# Mutating a minibinder against a Patescibacteria four helix bundle protein

The target is a four helix bundle protein from a Patescibacteria bacterium.

Target sequence: MKYHEHYSYQIGYKLSNIIWKIVKKWDYFSQDTIGKQLVRSIDAISSNIAEGWHRYYKKDKILFFNYSRSSFYESLDFINKAINRNLITKEESQIIQNLIREFPKSMNGLIKGTKENLKK

Starting binder: DDDSDDEEDDDDDNKGLSPDDRKELRKDFIGVVRKFFVGLLDKMEKLKEKLEKLQKGGDHDREEIEEVKEDMKEVREEIRETKAFLDGAASS

In silico complex, binder last:
Amino acid sequence: MKYHEHYSYQIGYKLSNIIWKIVKKWDYFSQDTIGKQLVRSIDAISSNIAEGWHRYYKKDKILFFNYSRSSFYESLDFINKAINRNLITKEESQIIQNLIREFPKSMNGLIKGTKENLKK
Amino acid sequence: DDDSDDEEDDDDDNKGLSPDDRKELRKDFIGVVRKFFVGLLDKMEKLKEKLEKLQKGGDHDREEIEEVKEDMKEVREEIRETKAFLDGAASS
Repeated sequence: MKYHEHYSYQIGYKLSNIIWKIVKKWDYFSQDTIGKQLVRSIDAISSNIAEGWHRYYKKDKILFFNYSRSSFYESLDFINKAINRNLITKEESQIIQNLIREFPKSMNGLIKGTKENLKK
Repeated sequence: DDDSDDEEDDDDDNKGLSPDDRKELRKDFIGVVRKFFVGLLDKMEKLKEKLEKLQKGGDHDREEIEEVKEDMKEVREEIRETKAFLDGAASS
């Protein structure tokens, strides 16, 4: 199985695409401040999965998958702020909500599978 | 005369949201995460019950006991991370 076929990566990649389209609509100040931070953290979700996937040692794999999960929660915090600042529409939020519901379970499955199926 | 086709067609324009609508949208978003958090608490309680049953069942279940303990450690970490978000979102 390739890293981009895993459900956690697919969710993160979809979130990256959605956030990019959303942030591109924002005024320059919002893009240059919270937008930069949100794009960076949301892109890190899938990037850290790709990194961990290609690590040799189980400990390194799990470290990067944990970074992905941490980036996910950082992104939720920025999204919450963006909603409060009227930067995210109702339709956009509903799309985001559908994806964020699935990520924690999928990532936890990836971490558990890594712990169980790899030797040191 | 029917300008109904695009006058309120602010499909990507967020300028029409009232303060109450924004507050409700934020509550909905946080609610998704809170529902996941409640599920984690329920999962932890089920793991505790399973561990108790296995410990009453004797020592031939040692491998399963260790698996349940490891699962509990993972769920505890998820609870910590999810709670940190929820606490930050409600930190006022």

Every structure and outcome here comes from a computed prediction of the interface, and none from a measurement.

## Trial 1: R26V/E77A

R26V/E77A is predicted to bind more tightly than the starting design and becomes the baseline. In the binder's first helix, Arg26 hydrogen bonds to target Asn80 and lies against Ile83 and Asn84. Valine gives up the bond but keeps the packing, so a compact nonpolar group seems sufficient here. Binder Arg22 also gains contact with target Asn84. Position 77, in the second helix, has no steady contact before or after, though alanine could help by favoring a helix.

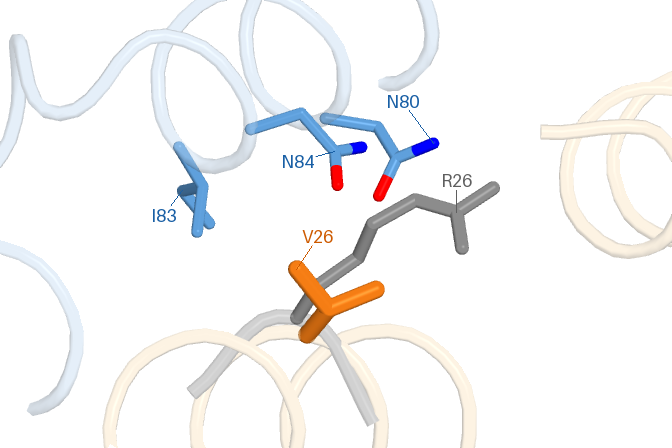
R26V beside target Asn80, Ile83 and Asn84, with the old side chain gray, the new one orange and target residues blue. In every panel, a dashed line is a polar contact in that particular model; a bond that most other predictions lack is treated as absent in the text.

## Trial 2: K15A/I30V/E81G

With K15A/I30V/E81G the modelled interaction gets stronger, and all three mutations carry forward. Binder Lys15 has no lasting contact, whereas Ala15 settles its loop against target Asn86 through a hydrogen bond between backbones. Position 30 only grazes target Asn80 either way.

The pose shifts: Gly81 loses the glutamate's contacts with target Ser70 and Tyr73, and binder Glu78 and Thr82 lose hydrogen bonds, while binder Phe36 gains target Phe72 and Leu76. The gains along the loop and first helix plausibly outweigh the second helix's losses.

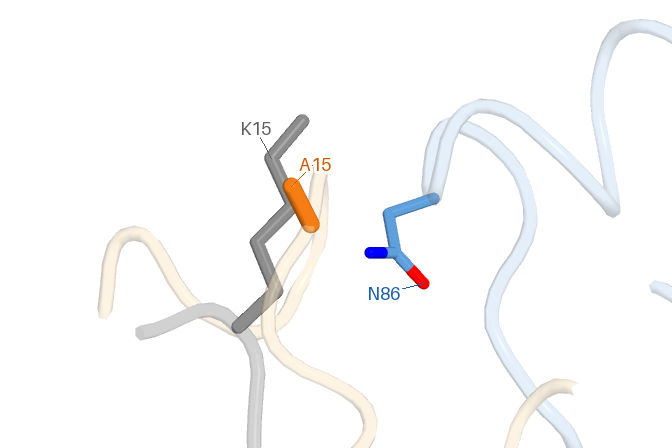
K15A beside target Asn86, with the old binder laid onto the new pose.

## Trial 3: E8Q/T82I/A89L

E8Q/T82I/A89L scores far below the baseline and is dropped. Binder Glu8 has no steady partner, while Thr82 and Ala89 in the second helix lightly touch target Tyr73 and Asn80, respectively. Larger hydrophobic side chains might crowd this partly polar surface, but the variant has no reliable pose in which to check that.

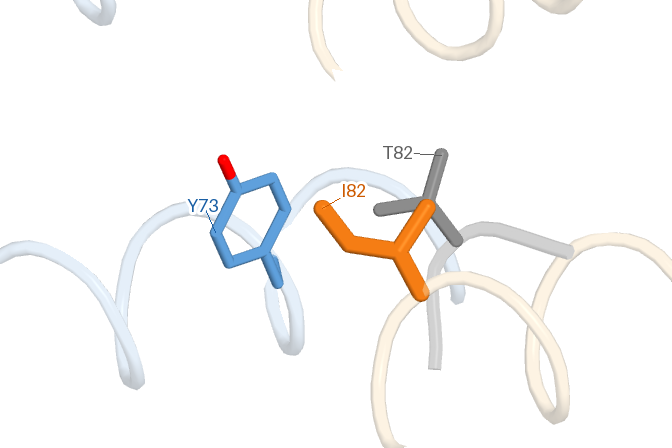
T82I next to target Tyr73.

## Trial 4: L25A/V32T/E74N

L25A/V32T/E74N is predicted to bind far more weakly, so the baseline stays. Binder Leu25 rests on target Ile83, Lys90 and Ser93, and binder Val32 on Gln97, Ile100 and Arg101. The mutations shrink the first side chain, make the second polar, and replace the binder glutamate that hydrogen bonds to target Asn66. With the new pose uncertain, the blame cannot be divided.

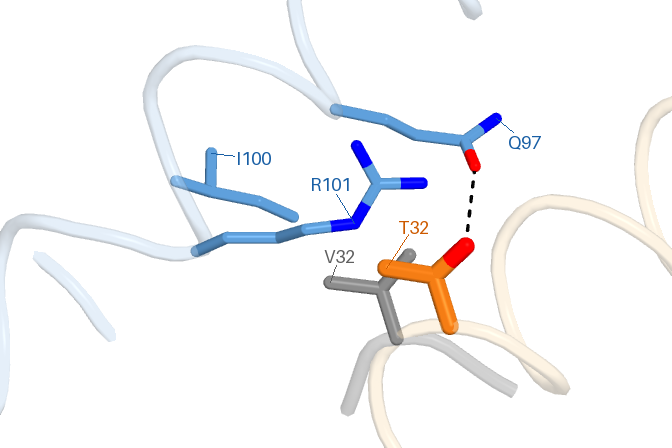
V32T with target Gln97, Ile100 and Arg101.

## Trial 5: E8Q/A15Y/L25F

E8Q/A15Y/L25F is computed to be strongly unfavorable and is discarded. Aromatic rings replace binder Ala15, whose backbone pairs with target Asn86, and binder Leu25, beside target Ile83. Either ring may be too bulky for its site, although no dependable complex emerges to show a clash.

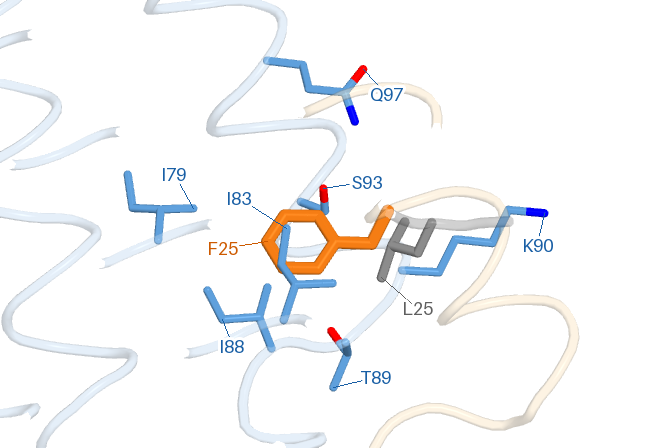
L25F near target Ile83, Lys90 and Ser93, with the variant laid onto the earlier pose.

## Trial 6: D28Q/V33T/E67D

The modelled interaction gets much weaker with D28Q/V33T/E67D, which is not kept. In the baseline, binder Asp28, Val33 and Glu67 only brush target Gln97, Leu76 and Lys115, respectively. Such light contacts do not explain why the variant can no longer be placed with confidence.

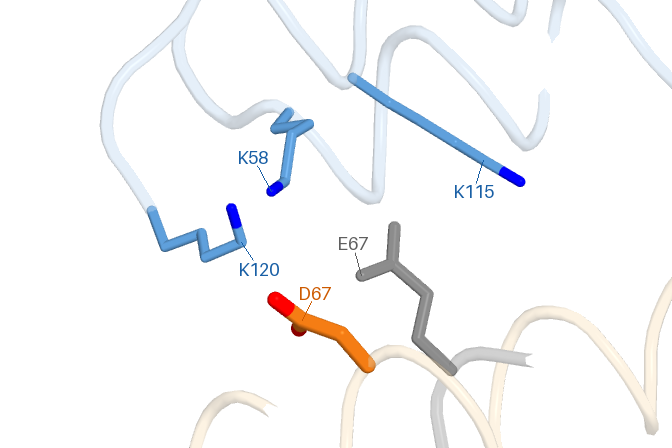
E67D with target Lys58, Lys115 and Lys120.

## Trial 7: V26Q/V32Y/F85I

V26Q/V32Y/F85I scores far below the baseline and is set aside. All three binder positions supply packing: Val26 against target Ile83 and Asn84, Val32 around target Ile100, and Phe85 against target Asp77 and Asn80. Added polarity, added bulk or the lost ring could each be responsible, and the pose is too uncertain to tell.

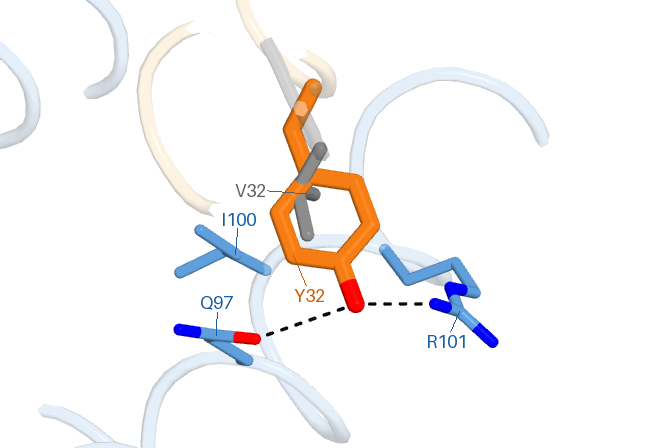
V32Y with target Gln97, Ile100 and Arg101.

## Trial 8: G16L/L25Y/E78Q

Predicted binding is far weaker for G16L/L25Y/E78Q, leaving the baseline unchanged. Losing binder Gly16 may restrict the loop beside target Asn86, and Tyr25 brings a large ring toward target Ile83. Neutral Gln78 cannot keep the binder's salt bridge to target Arg69. These remain possible causes, since the variant has no trustworthy pose.

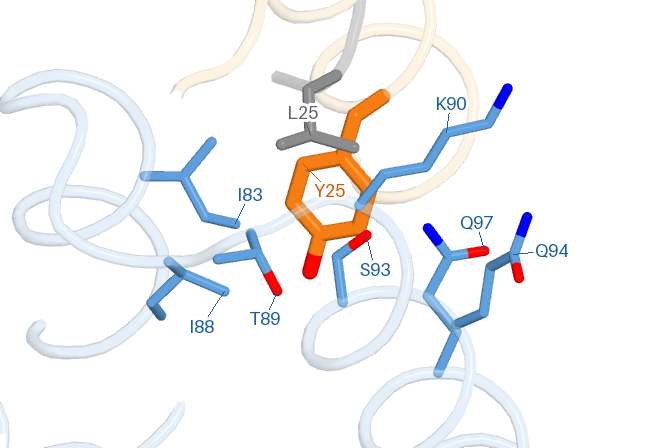
L25Y near target Ile83, Lys90 and Ser93.

## Trial 9: F29Y/V32A/F36Y

F29Y/V32A/F36Y is computed to be very unfavorable and goes no further. These binder residues cover a largely hydrophobic strip: Phe29 meets target Leu76, Ile79, Asn80, Ile83 and Ile100, while Phe36 meets target Phe72, Leu76, Ile100, Arg101 and Pro104. Burying hydroxyls without partners is costly, and Ala32 offers less packing between the rings. Either effect might explain why no clear pose forms.

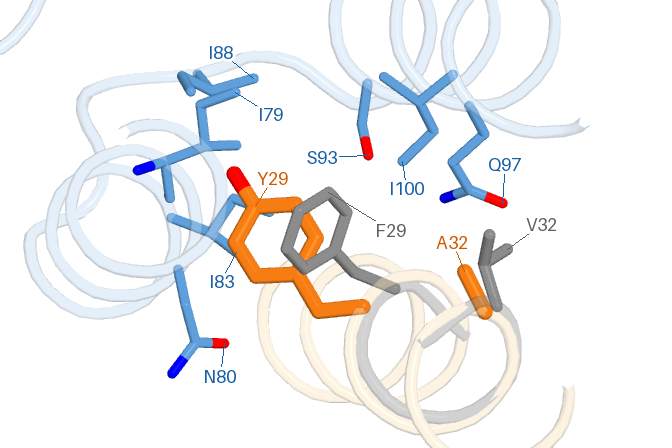
F29Y/V32A near target Ile79, Ile83 and Ile100, with the variant laid onto the earlier pose.

## Trial 10: D13S/F36Y

D13S/F36Y is predicted to bind much more weakly and is rejected. The complex is again uncertain. Binder Asp13 only skims target Thr89 and Glu92, so suspicion falls on the hydroxyl of Tyr36, in a site lined by target Phe72, Leu76 and Pro104. The trial does not isolate that mutation, however.

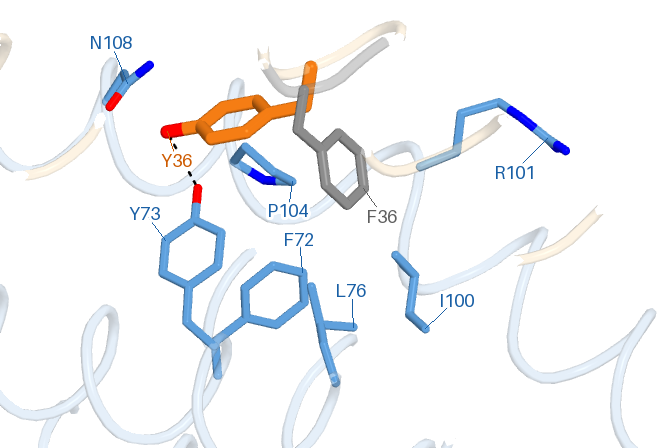
F36Y among target Phe72, Leu76, Ile100 and Pro104.

## Trial 11: K35E/F36A/E74R

With K35E/F36A/E74R the modelled interaction gets far weaker, and the baseline holds. Binder Lys35 sits near target Arg101, so glutamate should in principle relieve a repulsion. But Ala36 removes a well-packed ring, and Arg74 puts a positive charge where the binder hydrogen bonds to target Asn66. No reliable pose results, and any benefit from Glu35 is hidden.

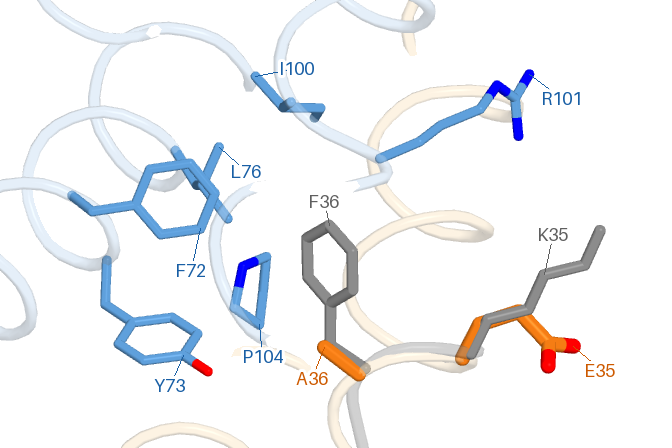
K35E/F36A near target Phe72, Arg101 and Pro104, with the variant laid onto the earlier pose.

## Trial 12: A15R/L25M/F36W

A15R/L25M/F36W scores far below the baseline and is not retained. Methionine is a fairly mild replacement for binder Leu25, but arginine adds length and charge beside target Asn86, and tryptophan enlarges the ring facing target Pro104. Crowding is a reasonable guess, with no settled pose to confirm it.

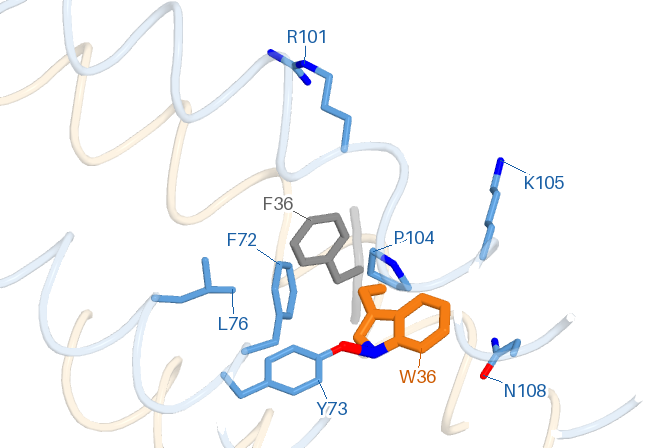
F36W near target Phe72, Leu76, Arg101 and Pro104.

## Trial 13: F29H/D71Y

F29H/D71Y is computed to be highly unfavorable, and neither mutation is kept. Binder His29 offers a smaller, more polar ring to target Ile79, Ile83 and Ile100. Tyr71 removes the charge that pairs binder Asp71 with target Lys115. Both helices may therefore lose a hold, which would fit the lack of a dependable pose.

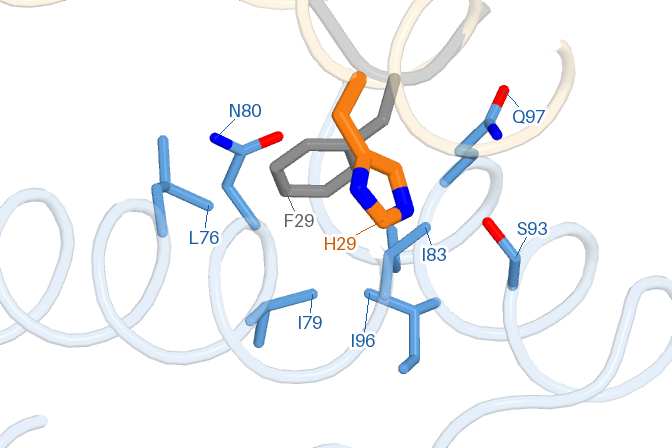
F29H near target Leu76, Ile79 and Ile83, with the variant laid onto the earlier pose.

## Trial 14: L25T/V26S/S92L

L25T/V26S/S92L scores about level with the baseline, which stays in place. Binder Thr25 still touches target Ile83 but no longer reaches Lys90 or Ser93. Binder Ser26 trades packing for a hydrogen bond to target Asn80, Ala15 loses its packing against target Asn86, and the binder's terminal Leu92 finds no steady partner. The new bond may offset these losses; positions 25 and 26 evidently tolerate small polar residues in this combination.

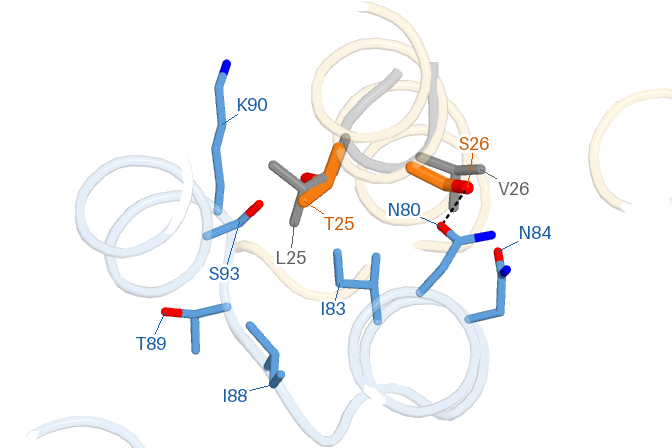
L25T/V26S with target Asn80, Ile83, Asn84, Lys90 and Ser93.

## Trial 15: E67S/E74N/E78D

E67S/E74N/E78D is predicted to bind far more tightly and becomes the baseline. Three glutamates in the binder's second helix give way to shorter side chains. Ser67 hydrogen bonds to target Lys112, where the glutamate only grazed Lys115. Asn74 exchanges a bond to target Asn66 for bonds to Arg69 and the backbone of Asn108. Binder Asp78 keeps the salt bridge to target Arg69 and adds hydrogen bonds to Tyr73 and Asn108.

The binder's loop also gains packing against target Leu87 and Ile88, although its Phe29 loses target Leu76 and its Val32 loses target Ile100. Shorter polar groups probably fit this surface better and sacrifice less flexibility on bonding. The credit belongs to the set, particularly as E74N also appears in the unfavorable trial 4.

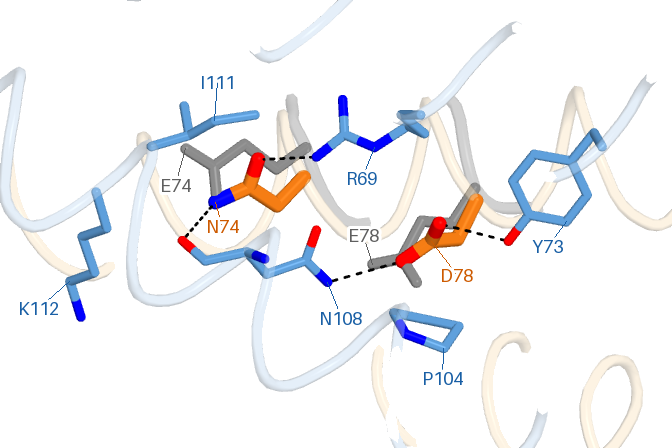
E74N/E78D with target Arg69, Tyr73 and Asn108, with the old binder laid onto the new pose.

## Trial 16: N14R/L17Y/A89G

The modelled interaction gets weaker with N14R/L17Y/A89G, so it is dropped. Binder Asn14 hydrogen bonds to target Asp27 and nestles against Trp26 and Leu87; arginine instead pairs with target Glu92. Binder Tyr17 lies along target Asn86 to Thr89, but the backbone bonds from binder positions 15 and 17 to Asn86 disappear. The new contacts apparently do not repay the disrupted loop. Binder Gly89 makes only faint contact and may also loosen its helix.

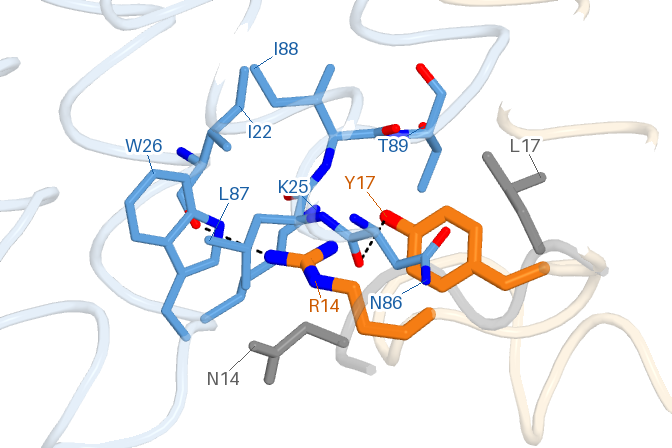
N14R/L17Y near target Trp26, Asn86, Leu87 and Thr89.

## Trial 17: L17E/L25E

L17E/L25E is predicted to bind more weakly and is not adopted. Neither glutamate holds a steady contact, so binder position 25 loses target Ile83, Lys90 and Ser93 without gaining a salt bridge to the lysine. The pose shifts, and binder positions 15 and 17 lose their backbone bonds to target Asn86. The carboxylates likely prefer water to these sites.

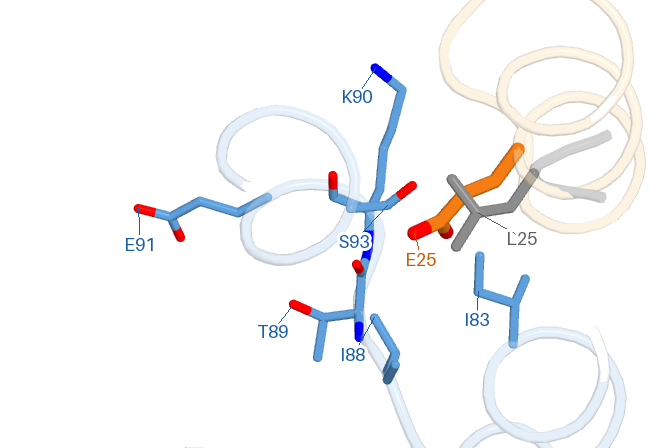
L25E near target Ile83, Lys90 and Glu91.

## Trial 18: N14P/D28L/K73E

N14P/D28L/K73E scores below the baseline and is discarded. Binder Glu73 turns a repulsion with target Lys115 into a salt bridge. However, binder Pro14 loses the asparagine's hold on target Trp26, Asp27 and Leu87, and binder Leu28 loses a hydrogen bond to target Gln97. An exposed charge pair seems too little compensation.

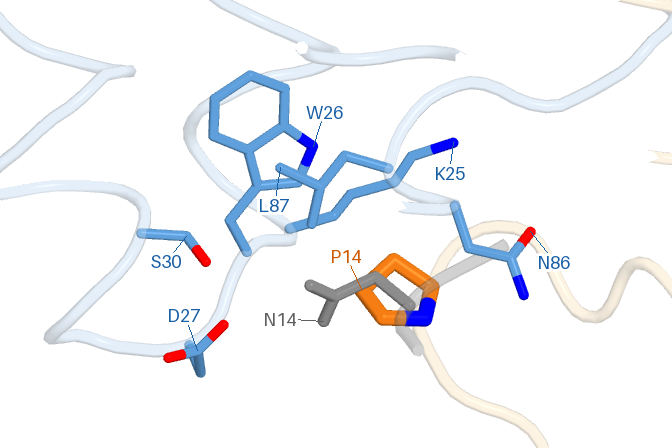
N14P near target Trp26, Asp27 and Leu87.

## Trial 19: R22H/N74S/D78Q

R22H/N74S/D78Q is computed to be strongly unfavorable, so the baseline stands. Histidine may not reach the backbone of target Asn84 as binder Arg22 does. Ser74 and Gln78 change the reach and charge of the binder's network with target Arg69, Tyr73 and Asn108. Without a reliable pose, these effects cannot be separated.

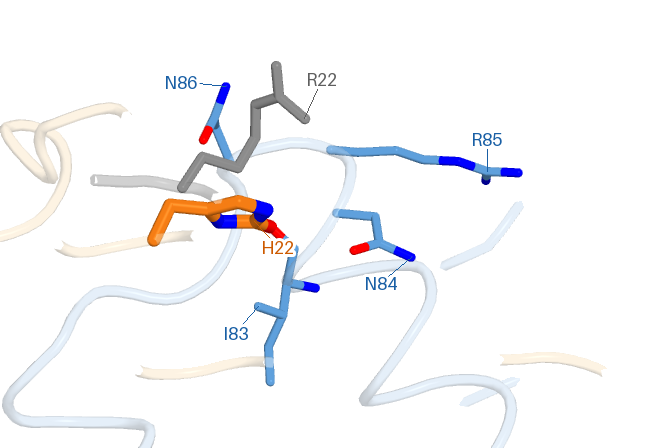
R22H with target Ile83, Asn84, Arg85 and Asn86.

## The final design and what this target wants

The best design comes from trial 15, carries K15A/R26V/I30V/E67S/E74N/E77A/E78D/E81G, and is predicted to bind far more tightly than the start, with a confidently modelled interface.

Final binder: DDDSDDEEDDDDDNAGLSPDDRKELVKDFVGVVRKFFVGLLDKMEKLKEKLEKLQKGGDHDREEIESVKEDMKNVRADIRGTKAFLDGAASS

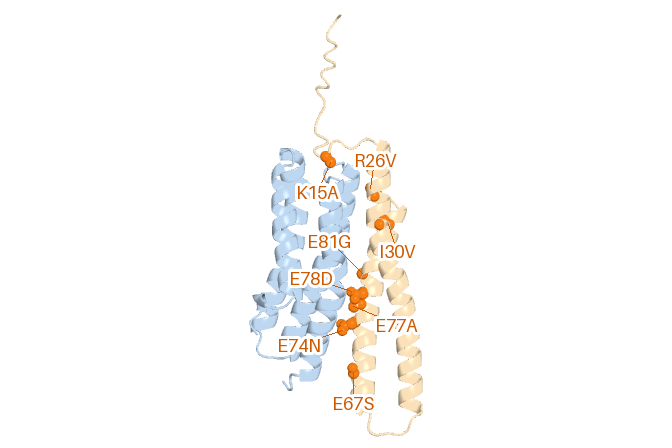
The final complex, with the target pale blue, the binder pale orange and side chains that differ from the start as orange spheres.

The predictions favor a hydrophobic face on the binder's first helix, with Phe29 against target Ile79, Ile83 and Ile100, Val32 beside target Gln97 and Arg101, and Phe36 on target Pro104. Every variant altering those three binder residues scores far lower, though always with several mutations at once. Binder Leu25 and Val26 cover target Ile83, and a threonine and serine pair is tolerated there.

On the second helix, they favor short polar side chains: Ser67 for target Lys112, and Asn74 with Asp78 for target Arg69, Tyr73 and Asn108. Binder Glu70 and Asp71 complement target Lys115 and Lys112, while binder Phe85 adds packing. In the binder's loop, they favor Asn14 bonding to target Asp27 and a small Ala15 pairing with the backbone of target Asn86, with binder Arg22 close by.

The predictions argue against resizing or adding polarity to binder Phe29, Val32 and Phe36, placing aromatic or acidic residues at 25, adding bulk at 15, neutralizing 78, or trading the loop's hydrogen bonds for a surface salt bridge.